User: How does this nanobody sit on its target, a DUF433 domain-containing protein?

Target: MKIQVKHPYITVKQGICGGRPVVKGTRIPVWAIIGYYKKLNYPIEEILKQLPELSPAQIYDAFSFYYDHQKEIEEEIELNSDEGHWKKQPLRDEN

Starting nanobody: QVQLQESGGGLVEAGGSLRLSCLGSGLISRLPYLGWFRQAPGKEREFVASITTYRGTTNYADSVKGRFTISRDNAKNTVYLQMSSLKPEDTAVYYCAGRSLTEDPVWGQGTQVTVSS

Predicted complex (target, then binder):
Amino acid sequence: MKIQVKHPYITVKQGICGGRPVVKGTRIPVWAIIGYYKKLNYPIEEILKQLPELSPAQIYDAFSFYYDHQKEIEEEIELNSDEGHWKKQPLRDEN
Amino acid sequence: QVQLQESGGGLVEAGGSLRLSCLGSGLISRLPYLGWFRQAPGKEREFVASITTYRGTTNYADSVKGRFTISRDNAKNTVYLQMSSLKPEDTAVYYCAGRSLTEDPVWGQGTQVTVSS
């Protein structure tokens, strides 16, 4: 039996983060993990502390996925990390 | 869960100074971004300043560069906005905010700043 390995810790699922790639079993999107590294200048060890539910294997798999999908992930980082996104309504109705 | 509470707002003459404080109920160091926003009547909420938790990198809206300074004091679990050379256009409700990359921002209730001419 062949072992088929792509990004074993990453999944896309409708209804989770708008269908964005996330770490399996979490709501943590790939773009956020990469955003810590690229926008916030966190080294990998500090990302692990910020997101302590994740293992190094999950973090590095998110980076592997990023390099296979750079354009899409970088666009998500820009859309979600821009200071302008802070200007969303201060009182979100969660009903 | 971090909650934020602003203080230090008030009435000040044009050209004056005011320091806003934002106290966290939980550790503000758990929020990768901390910042200040403001909203004048009839306008959308606008960005004023931010500071990152890991590197302390600051960013400012063009309209406040050189006049406002954001800073933090982890020992007091507080973020500050030092405002100088105030103008009537700075009149607004000022909001402290914090966010991670994965969740919506956490907002304070706001503090009114009124700059008279």
């Amino acid at each position: 039996m062949k072992i088929q390995v792509k990004h074993p810790y990453i999944t896309v699922k409708q209804g989770i983060c708008g269908g964005r790639p996330v770490v399996k079993g979490t709501r943590i999107p790939v773009w956020a993990i990469i955003g810590y590294y690229k926008k916030l200048n966190y080294p990998i060890e500090e990302i692990l502390k910020q997101l302590p539910e994740l293992s190094p294997a999950q973090i590095y798999d998110a980076f592997s996925f990023y390099y296979d999908h750079q354009k899409e992930i970088e666009e998500e980082i820009e859309l979600n990390s821009d200071e302008g996104h802070w200007k969303k309504q201060p009182l979100r109705d969660e009903n | 869960q971090v909650q934020l509470q602003e203080s230090g707002g008030g009435l000040v003459e044009a050209g004056g100074s005011l320091r806003l404080s934002c106290l966290g109920s939980g550790l503000i160091s758990r929020l990768p971004y901390l910042g200040w926003f403001r909203q004048a009547p009839g306008k959308e909420r606008e960005f004023v300043a931010s500071i990152t938790t890991y590197r302390g990198t600051t960013n400012y809206a063009d309209s406040v560069k050189g006049r406002f300074t954001i800073s933090r004091d982890n020992a007091k679990n507080t973020v500050y906005l030092q405002m100088s050379s105030l103008k009537p256009e700075d009149t607004a409700v000022y909001y402290c905010a914090g966010r991670s990359l994965t969740e919506d921002p956490v907002w304070g209730q706001g503090t009114q700043v009124t700059v008279s001419s």

Expert: All structures and binding outcomes here are computed estimates, and none has been measured. Numbering runs sequentially along each chain, without an antibody scheme.

In the binder's CDR3 loop, L101 rests against target W31, A32, G35, Y36 and L40. Binder Y33, F37, A97, R99 and W107 gather around target W86, while Y54 in CDR2 lies against target Y42, P43 and E46. Each variant is compared with the parent, the best design so far.

User: Binder G98 in CDR3 grazes target W86. If G98D were made, with Y54F at that CDR2 contact, would binding suffer?

Expert: Yes, predicted binding suffers greatly, and no reliable pose emerges. A charge beside the target's tryptophan may be costly, as may losing the tyrosine hydroxyl.

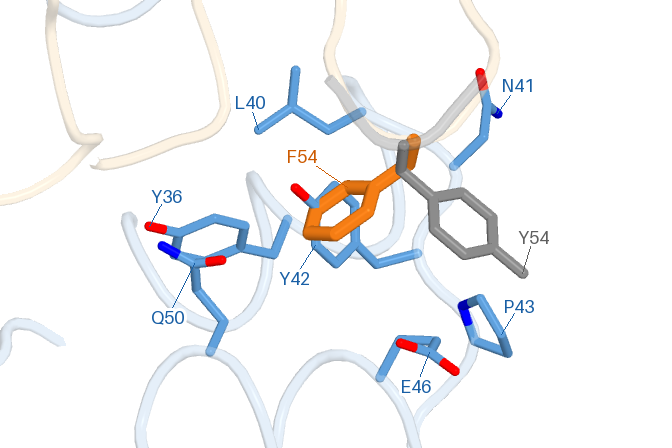
Y54F overlaid on the parent's pose near target Y42, P43 and E46, with the old side chain gray, the new one orange and target residues blue. Dashes in these pictures mark polar contacts in a single prediction; the discussion ignores those that don't recur across predictions.

User: In CDR3, R99 hydrogen-bonds to the target backbone at N80 and S81, and S100 brushes target Y36. Might the R99G, S100A variant bind more poorly?

Expert: Yes, poorer binding is expected. A100 still brushes Y36, but G99 loses those bonds and most contact with target W86, the likelier cause.

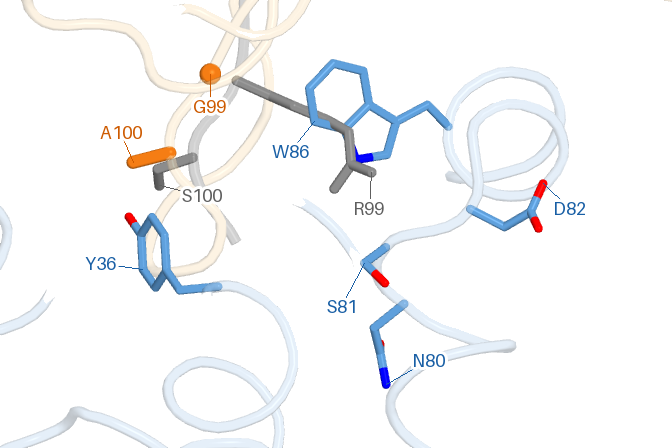
R99G and S100A near target Y36, N80, S81 and W86.

User: P32 in CDR1 leans on target Y36. How's binding affected by P32A plus R99I, replacing that same backbone-bonding arginine?

Expert: Positively, in the prediction, so both edits carry forward. A32 lightly meets target Y36, L40 and Y42, and I99 lies against target W86. Binder T53 gains a hydrogen bond to target Y42, though binder A97 and W107 leave W86. Removing proline may let the loops settle differently, but neither edit is isolated.

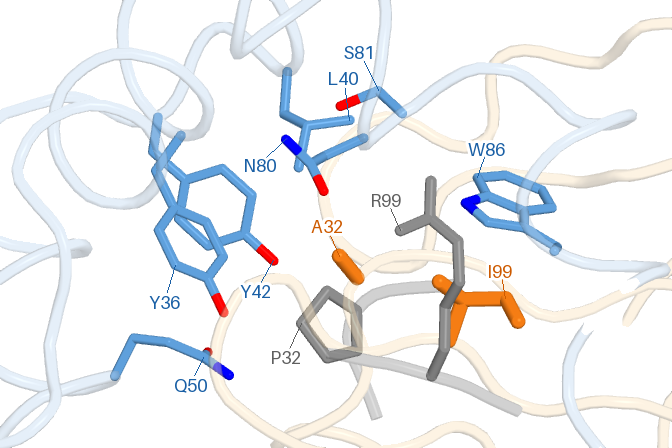
P32A and R99I near target Y36, L40, Y42 and W86.

User: In CDR1, S29 skims target Q50, and Y33 touches target L40 and W86. Claim: the S29N, Y33E variant binds better than the parent. Agree or disagree?

Expert: Disagree; it is predicted to bind far worse, with no dependable pose. A carboxylate probably substitutes badly for a ring between hydrophobic side chains.

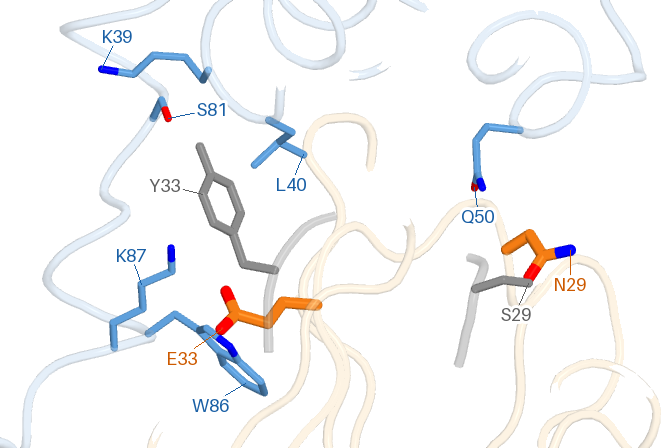
Y33E and S29N near target L40, Q50 and W86.

User: R55 in CDR2 hardly reaches target L40 and N41, while I99 contacts target W86. Does R55E with I99R weaken binding?

Expert: No, it strengthens predicted binding, and this becomes the parent. E55 hydrogen-bonds to target N41, and the restored R99 bonds to the backbone of target N80 while touching W86. Binder L101 also gains a backbone hydrogen bond to target Y36. The added polar contacts plausibly help together.

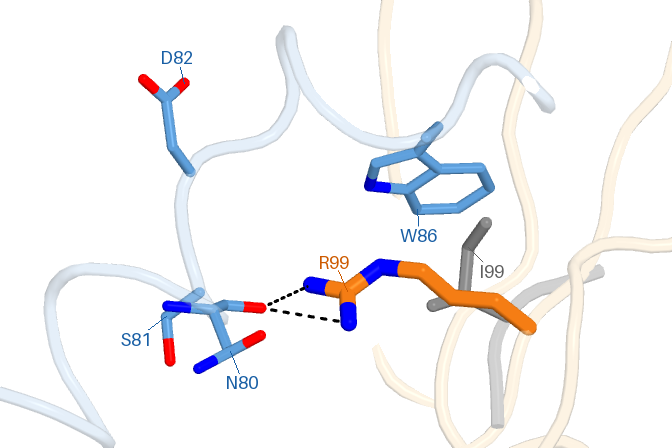
I99R near target N80, S81, D82 and W86.

User: Y54 now spans target N41, Y42, P43 and E46, beside E55's bond to N41. If Y54I and E55N were made, would binding suffer?

Expert: Yes, modelled binding suffers badly. I54 keeps only target Y42 and E46, and N55 loses the hydrogen bond. The shorter side chains seem unable to cover this patch.

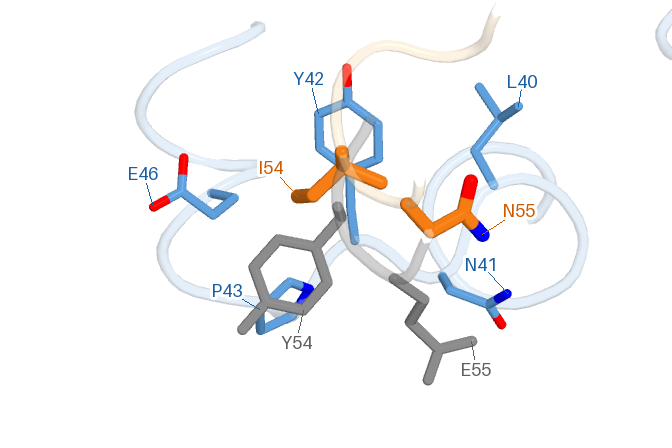
Y54I and E55N near target N41, Y42, P43 and E46.

User: S29 skims target Q50. In CDR2, S50 grazes target E83 and W86, and T52 rests on target L40. Might the S29W, S50L, T52R variant bind more poorly?

Expert: No; it is expected to bind better, and all three edits join the parent. L50 lies against target D82 and E83. R52 keeps the L40 contact, forms a salt bridge with D82 and bonds to the backbone of target K39, despite that lysine's like charge. Binder Y33 gains hydrogen bonds to D82's side chain and backbone. W29 has no consistent partner, so the CDR2 pair, engaging an acidic loop, is the likelier but unproven explanation.

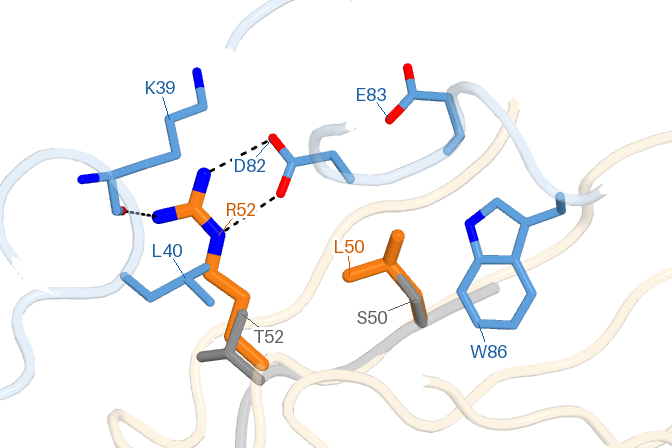
T52R and S50L near target K39, L40, D82 and E83.

User: R52 bridges to target D82, L101 sits on the target helix around Y36, and P105 in CDR3 touches target W86. How's binding affected by R52W, L101N and P105Y?

Expert: Very negatively, by prediction, with no trustworthy pose. Removing both a salt bridge and a hydrophobic anchor could explain it, and tyrosine may crowd W86.

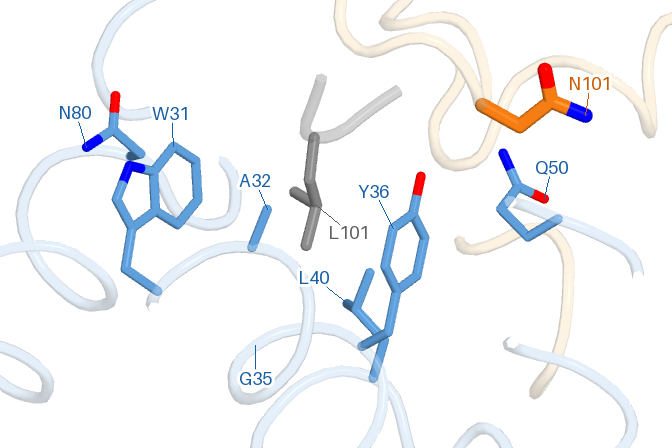
L101N overlaid on the parent's pose near target W31, A32, G35 and Y36.

User: A97 in CDR3 adjoins target W86, and L101 holds that helix. Claim: the A97E, L101I variant binds better than the parent. Agree or disagree?

Expert: Disagree; computed binding is far worse, and the pose is uncertain. Glutamate may force charge into a tight space, while isoleucine, branching nearer the backbone, may fit the helix poorly.

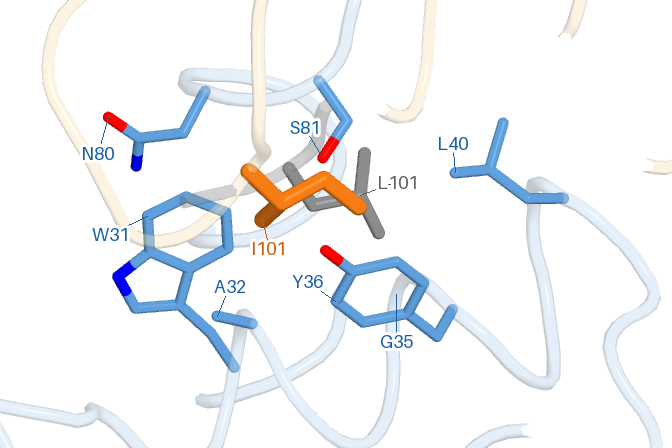
L101I near target W31, A32, G35, Y36 and L40.

User: L31 in CDR1 brushes target Y42. In CDR3, S100 skims target Y36 and Q50, and T102 contacts target L51. Do L31F, S100T and T102D weaken binding?

Expert: Yes, they do, sharply, in the model. F31 and T100 keep the same faint contacts, while D102 moves onto target P29, W31 and A32, a nonpolar patch that probably disfavors charge. Binder Y33 also loses its bond to the backbone of target D82.

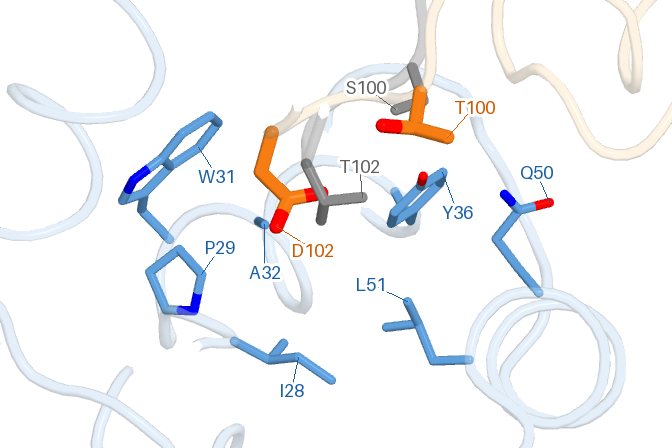
T102D and S100T near target P29, W31, A32, Y36 and L51.

User: L50 lies against target D82 and E83, and L101 reaches from target W31 to L40. If L50I and L101N were made, would binding suffer?

Expert: Yes, predicted binding suffers greatly. The binder shifts, and I50 meets target W86 instead. N101 hydrogen-bonds to the backbone of target A32 but leaves W31, G35 and L40, suggesting that a polar bond cannot replace leucine's broad fit.

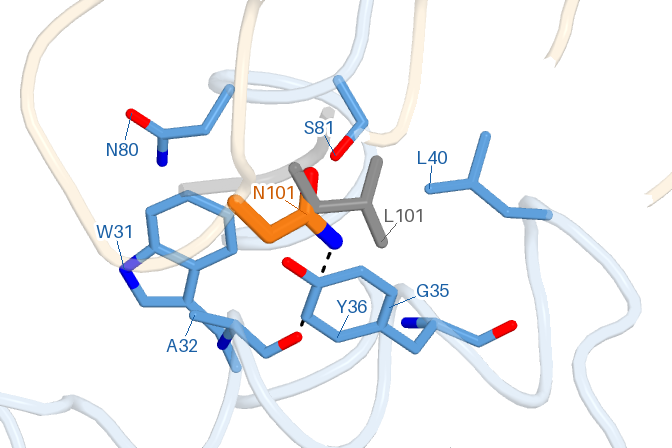
L101N near target W31, A32, G35, Y36 and L40.

User: L31 brushes target Y42, L50 covers target D82 and E83, and D104 in CDR3 touches target Q89. Might the L31V, L50T, D104S variant bind more poorly?

Expert: Yes, poorer binding is expected. V31 and S104 make only glancing contacts, T50 turns to target W86, and binder Y33 loses its bonds to D82. Both replacements of L50 accompany that loss, so leucine may support Y33's placement.

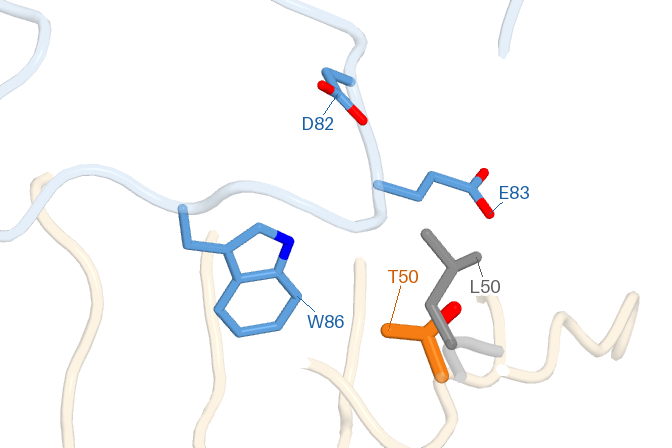
L50T near target D82, E83 and W86.

User: E55 bonds to target N41, and S100 just reaches target Y36 and Q50. How's binding affected by E55D and S100T?

Expert: Negatively, with a large predicted drop. There is no reliable pose, so contacts cannot explain it. Aspartate might be too short, but S100T also appears in another much poorer variant.

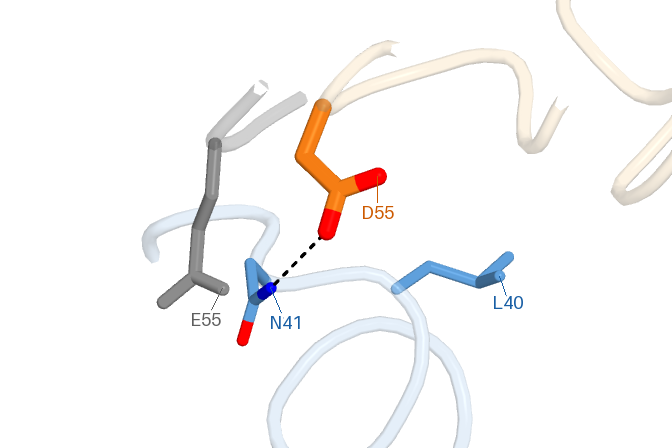
E55D near target L40 and N41.

User: Y33 bonds to target D82, R99 now bonds to the target backbone at N80, D82 and G84, and both touch target W86. S100 remains peripheral. Claim: the Y33H, R99S, S100G variant binds better than the parent. Agree or disagree?

Expert: Disagree; it is modelled as far worse, in a shifted pose. H33 bonds to target E83 instead, and S99 loses the backbone bonds. Both still touch W86, so that contact alone seems insufficient.

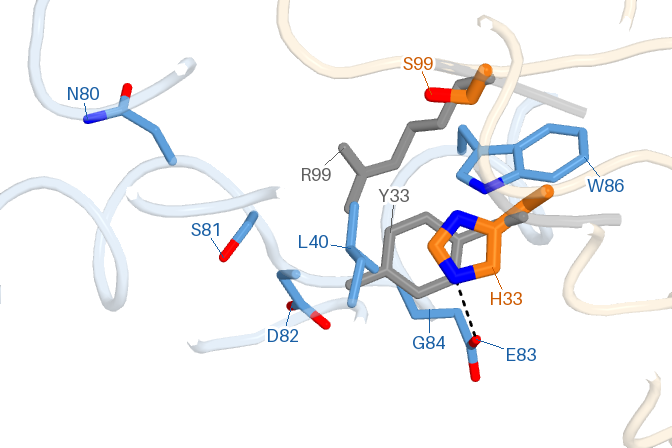
Y33H and R99S near target N80, D82, E83, G84 and W86.

User: Y54 covers the target patch around Y42, and E55 bonds to target N41. Does Y54G with E55R weaken binding?

Expert: Yes, predicted binding falls steeply. G54 scarcely reaches the patch, and the binder moves, breaking Y33's bonds to target D82. R55 finds the backbone of target K39, apparently too little to offset the missing ring.

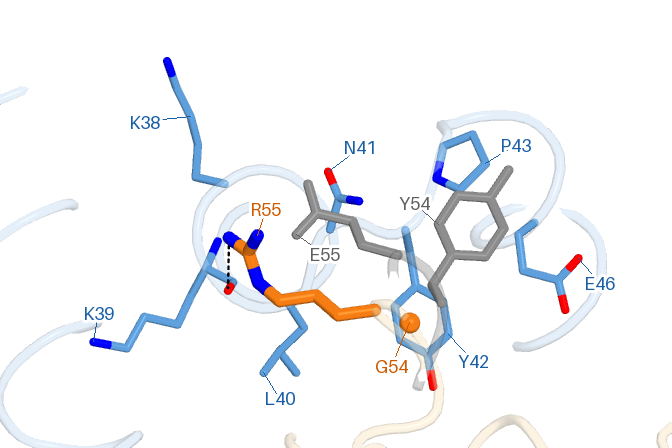
Y54G and E55R near target K39, N41, Y42 and E46.

User: If Y54F and E55W were made at those same contacts, would binding suffer?

Expert: Yes, computed binding suffers heavily, and the pose changes. F54 keeps target Y42, P43 and E46 but loses N41. W55 leans on N41 and bonds to the backbone of target L40. The missing hydroxyl or tryptophan's bulk could be responsible.

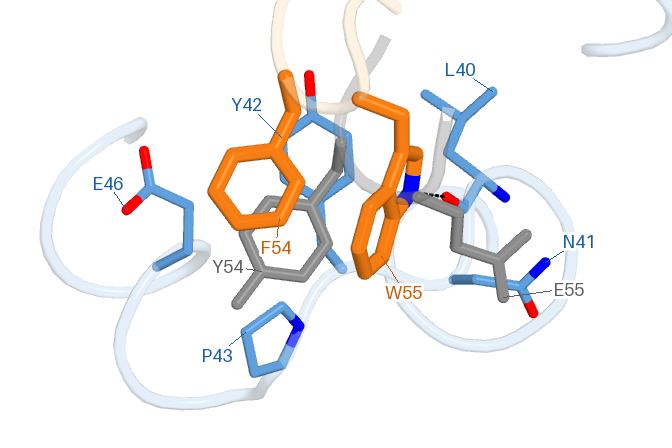
Y54F and E55W near target L40, N41, Y42, P43 and E46.

User: N59 in CDR2 hydrogen-bonds to target E83, R99 holds the neighboring target backbone, and D104 touches target Q89. Might the N59K, R99I, D104L variant bind more poorly?

Expert: Yes, poorer binding is expected. K59 gains a salt bridge with E83, but I99 loses the backbone bonds, L104 only grazes Q89, and binder Y33 loses its bonds to target D82. R99I accompanies a gain earlier, so its effect may depend on context, or P32A may mask its cost there.

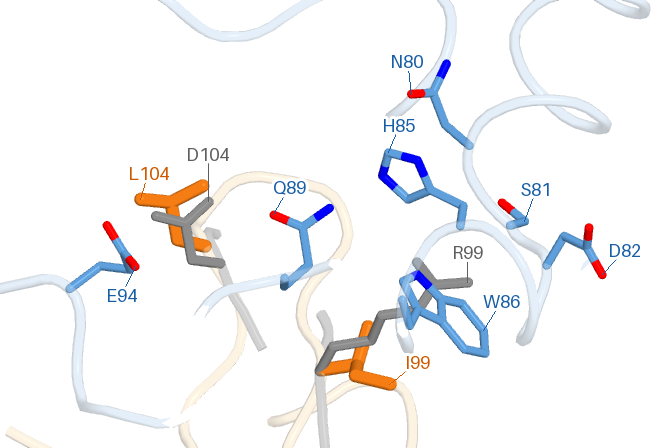
R99I and D104L near target N80, D82, W86 and Q89.

User: The backbone of R30 in CDR1 bonds to target Q50, L101 fits the target helix, and D104 meets target Q89. How's binding affected by R30Q, L101Y and D104K?

Expert: Very negatively, by prediction, leaving no convincing pose. Tyrosine may be too large for leucine's site, though the charge changes could contribute.

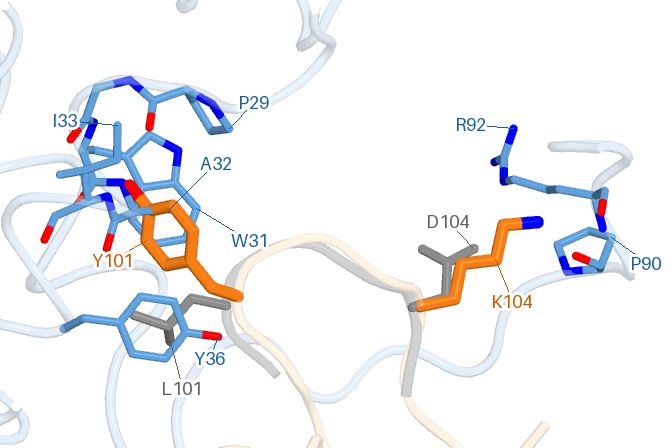
L101Y and D104K overlaid on the parent's pose near target W31, A32, Y36, P90 and R92.

User: Y33 and R99 both bond to target D82 and flank target W86. Claim: the Y33Q, R99S variant binds better than the parent. Agree or disagree?

Expert: Disagree; it is predicted to bind far worse. The binder repositions, with Q33 merely brushing W86 and S99 touching it without the backbone bonds. Losing both side chains probably loosens the hold on this loop.

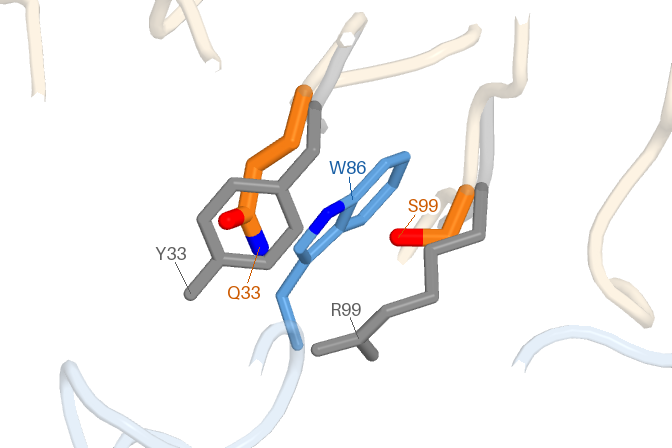
Y33Q and R99S near target W86, with the parent overlaid on the new pose.

User: Which design is best overall?

Expert: The one carrying S29W, P32A, S50L, T52R and R55E, with R99 restored. It is predicted to bind far better than the start, with a confidently modelled interface.

Its sequence: QVQLQESGGGLVEAGGSLRLSCLGSGLIWRLAYLGWFRQAPGKEREFVALIRTYEGTTNYADSVKGRFTISRDNAKNTVYLQMSSLKPEDTAVYYCAGRSLTEDPVWGQGTQVTVSS

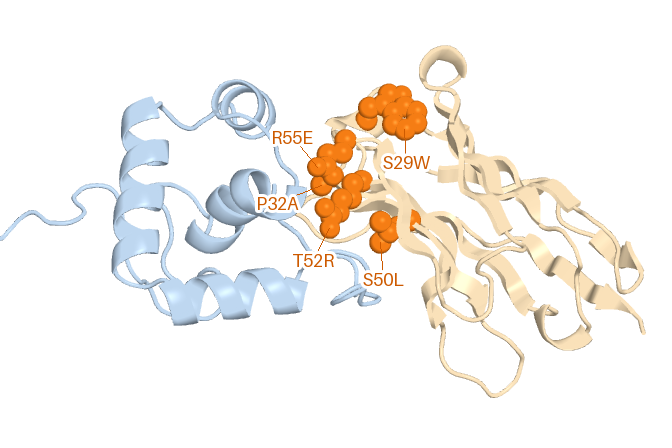
The final complex, with the target pale blue, the binder pale orange and side chains that differ from the start as orange spheres.

User: What does this target want from a binder?

Expert: The predictions favor holding three patches together, though the edits come in groups, so individual preferences are inferences. The target helix around Y36 suits a hydrophobic leucine at binder position 101. The target's N41 to E46 patch suits tyrosine at 54 and a hydrogen-bonding glutamate at 55.

The target's N80 to W86 stretch favors packing combined with polar bonds. Binder Y33 and R99 supply both, R52 pairs with target D82, binder L50 and N59 meet target E83, and binder F37, A97, P105 and W107 surround target W86.

The predictions disfavor acidic side chains near nonpolar surfaces at binder positions 33, 97 and 102, tiny ones at 99, and swapping L50 or L101 for residues that branch near the backbone. Even conservative edits such as Y54F and E55D appear only in much poorer variants, and a new salt bridge or hydrogen bond may not pay when existing contacts are lost.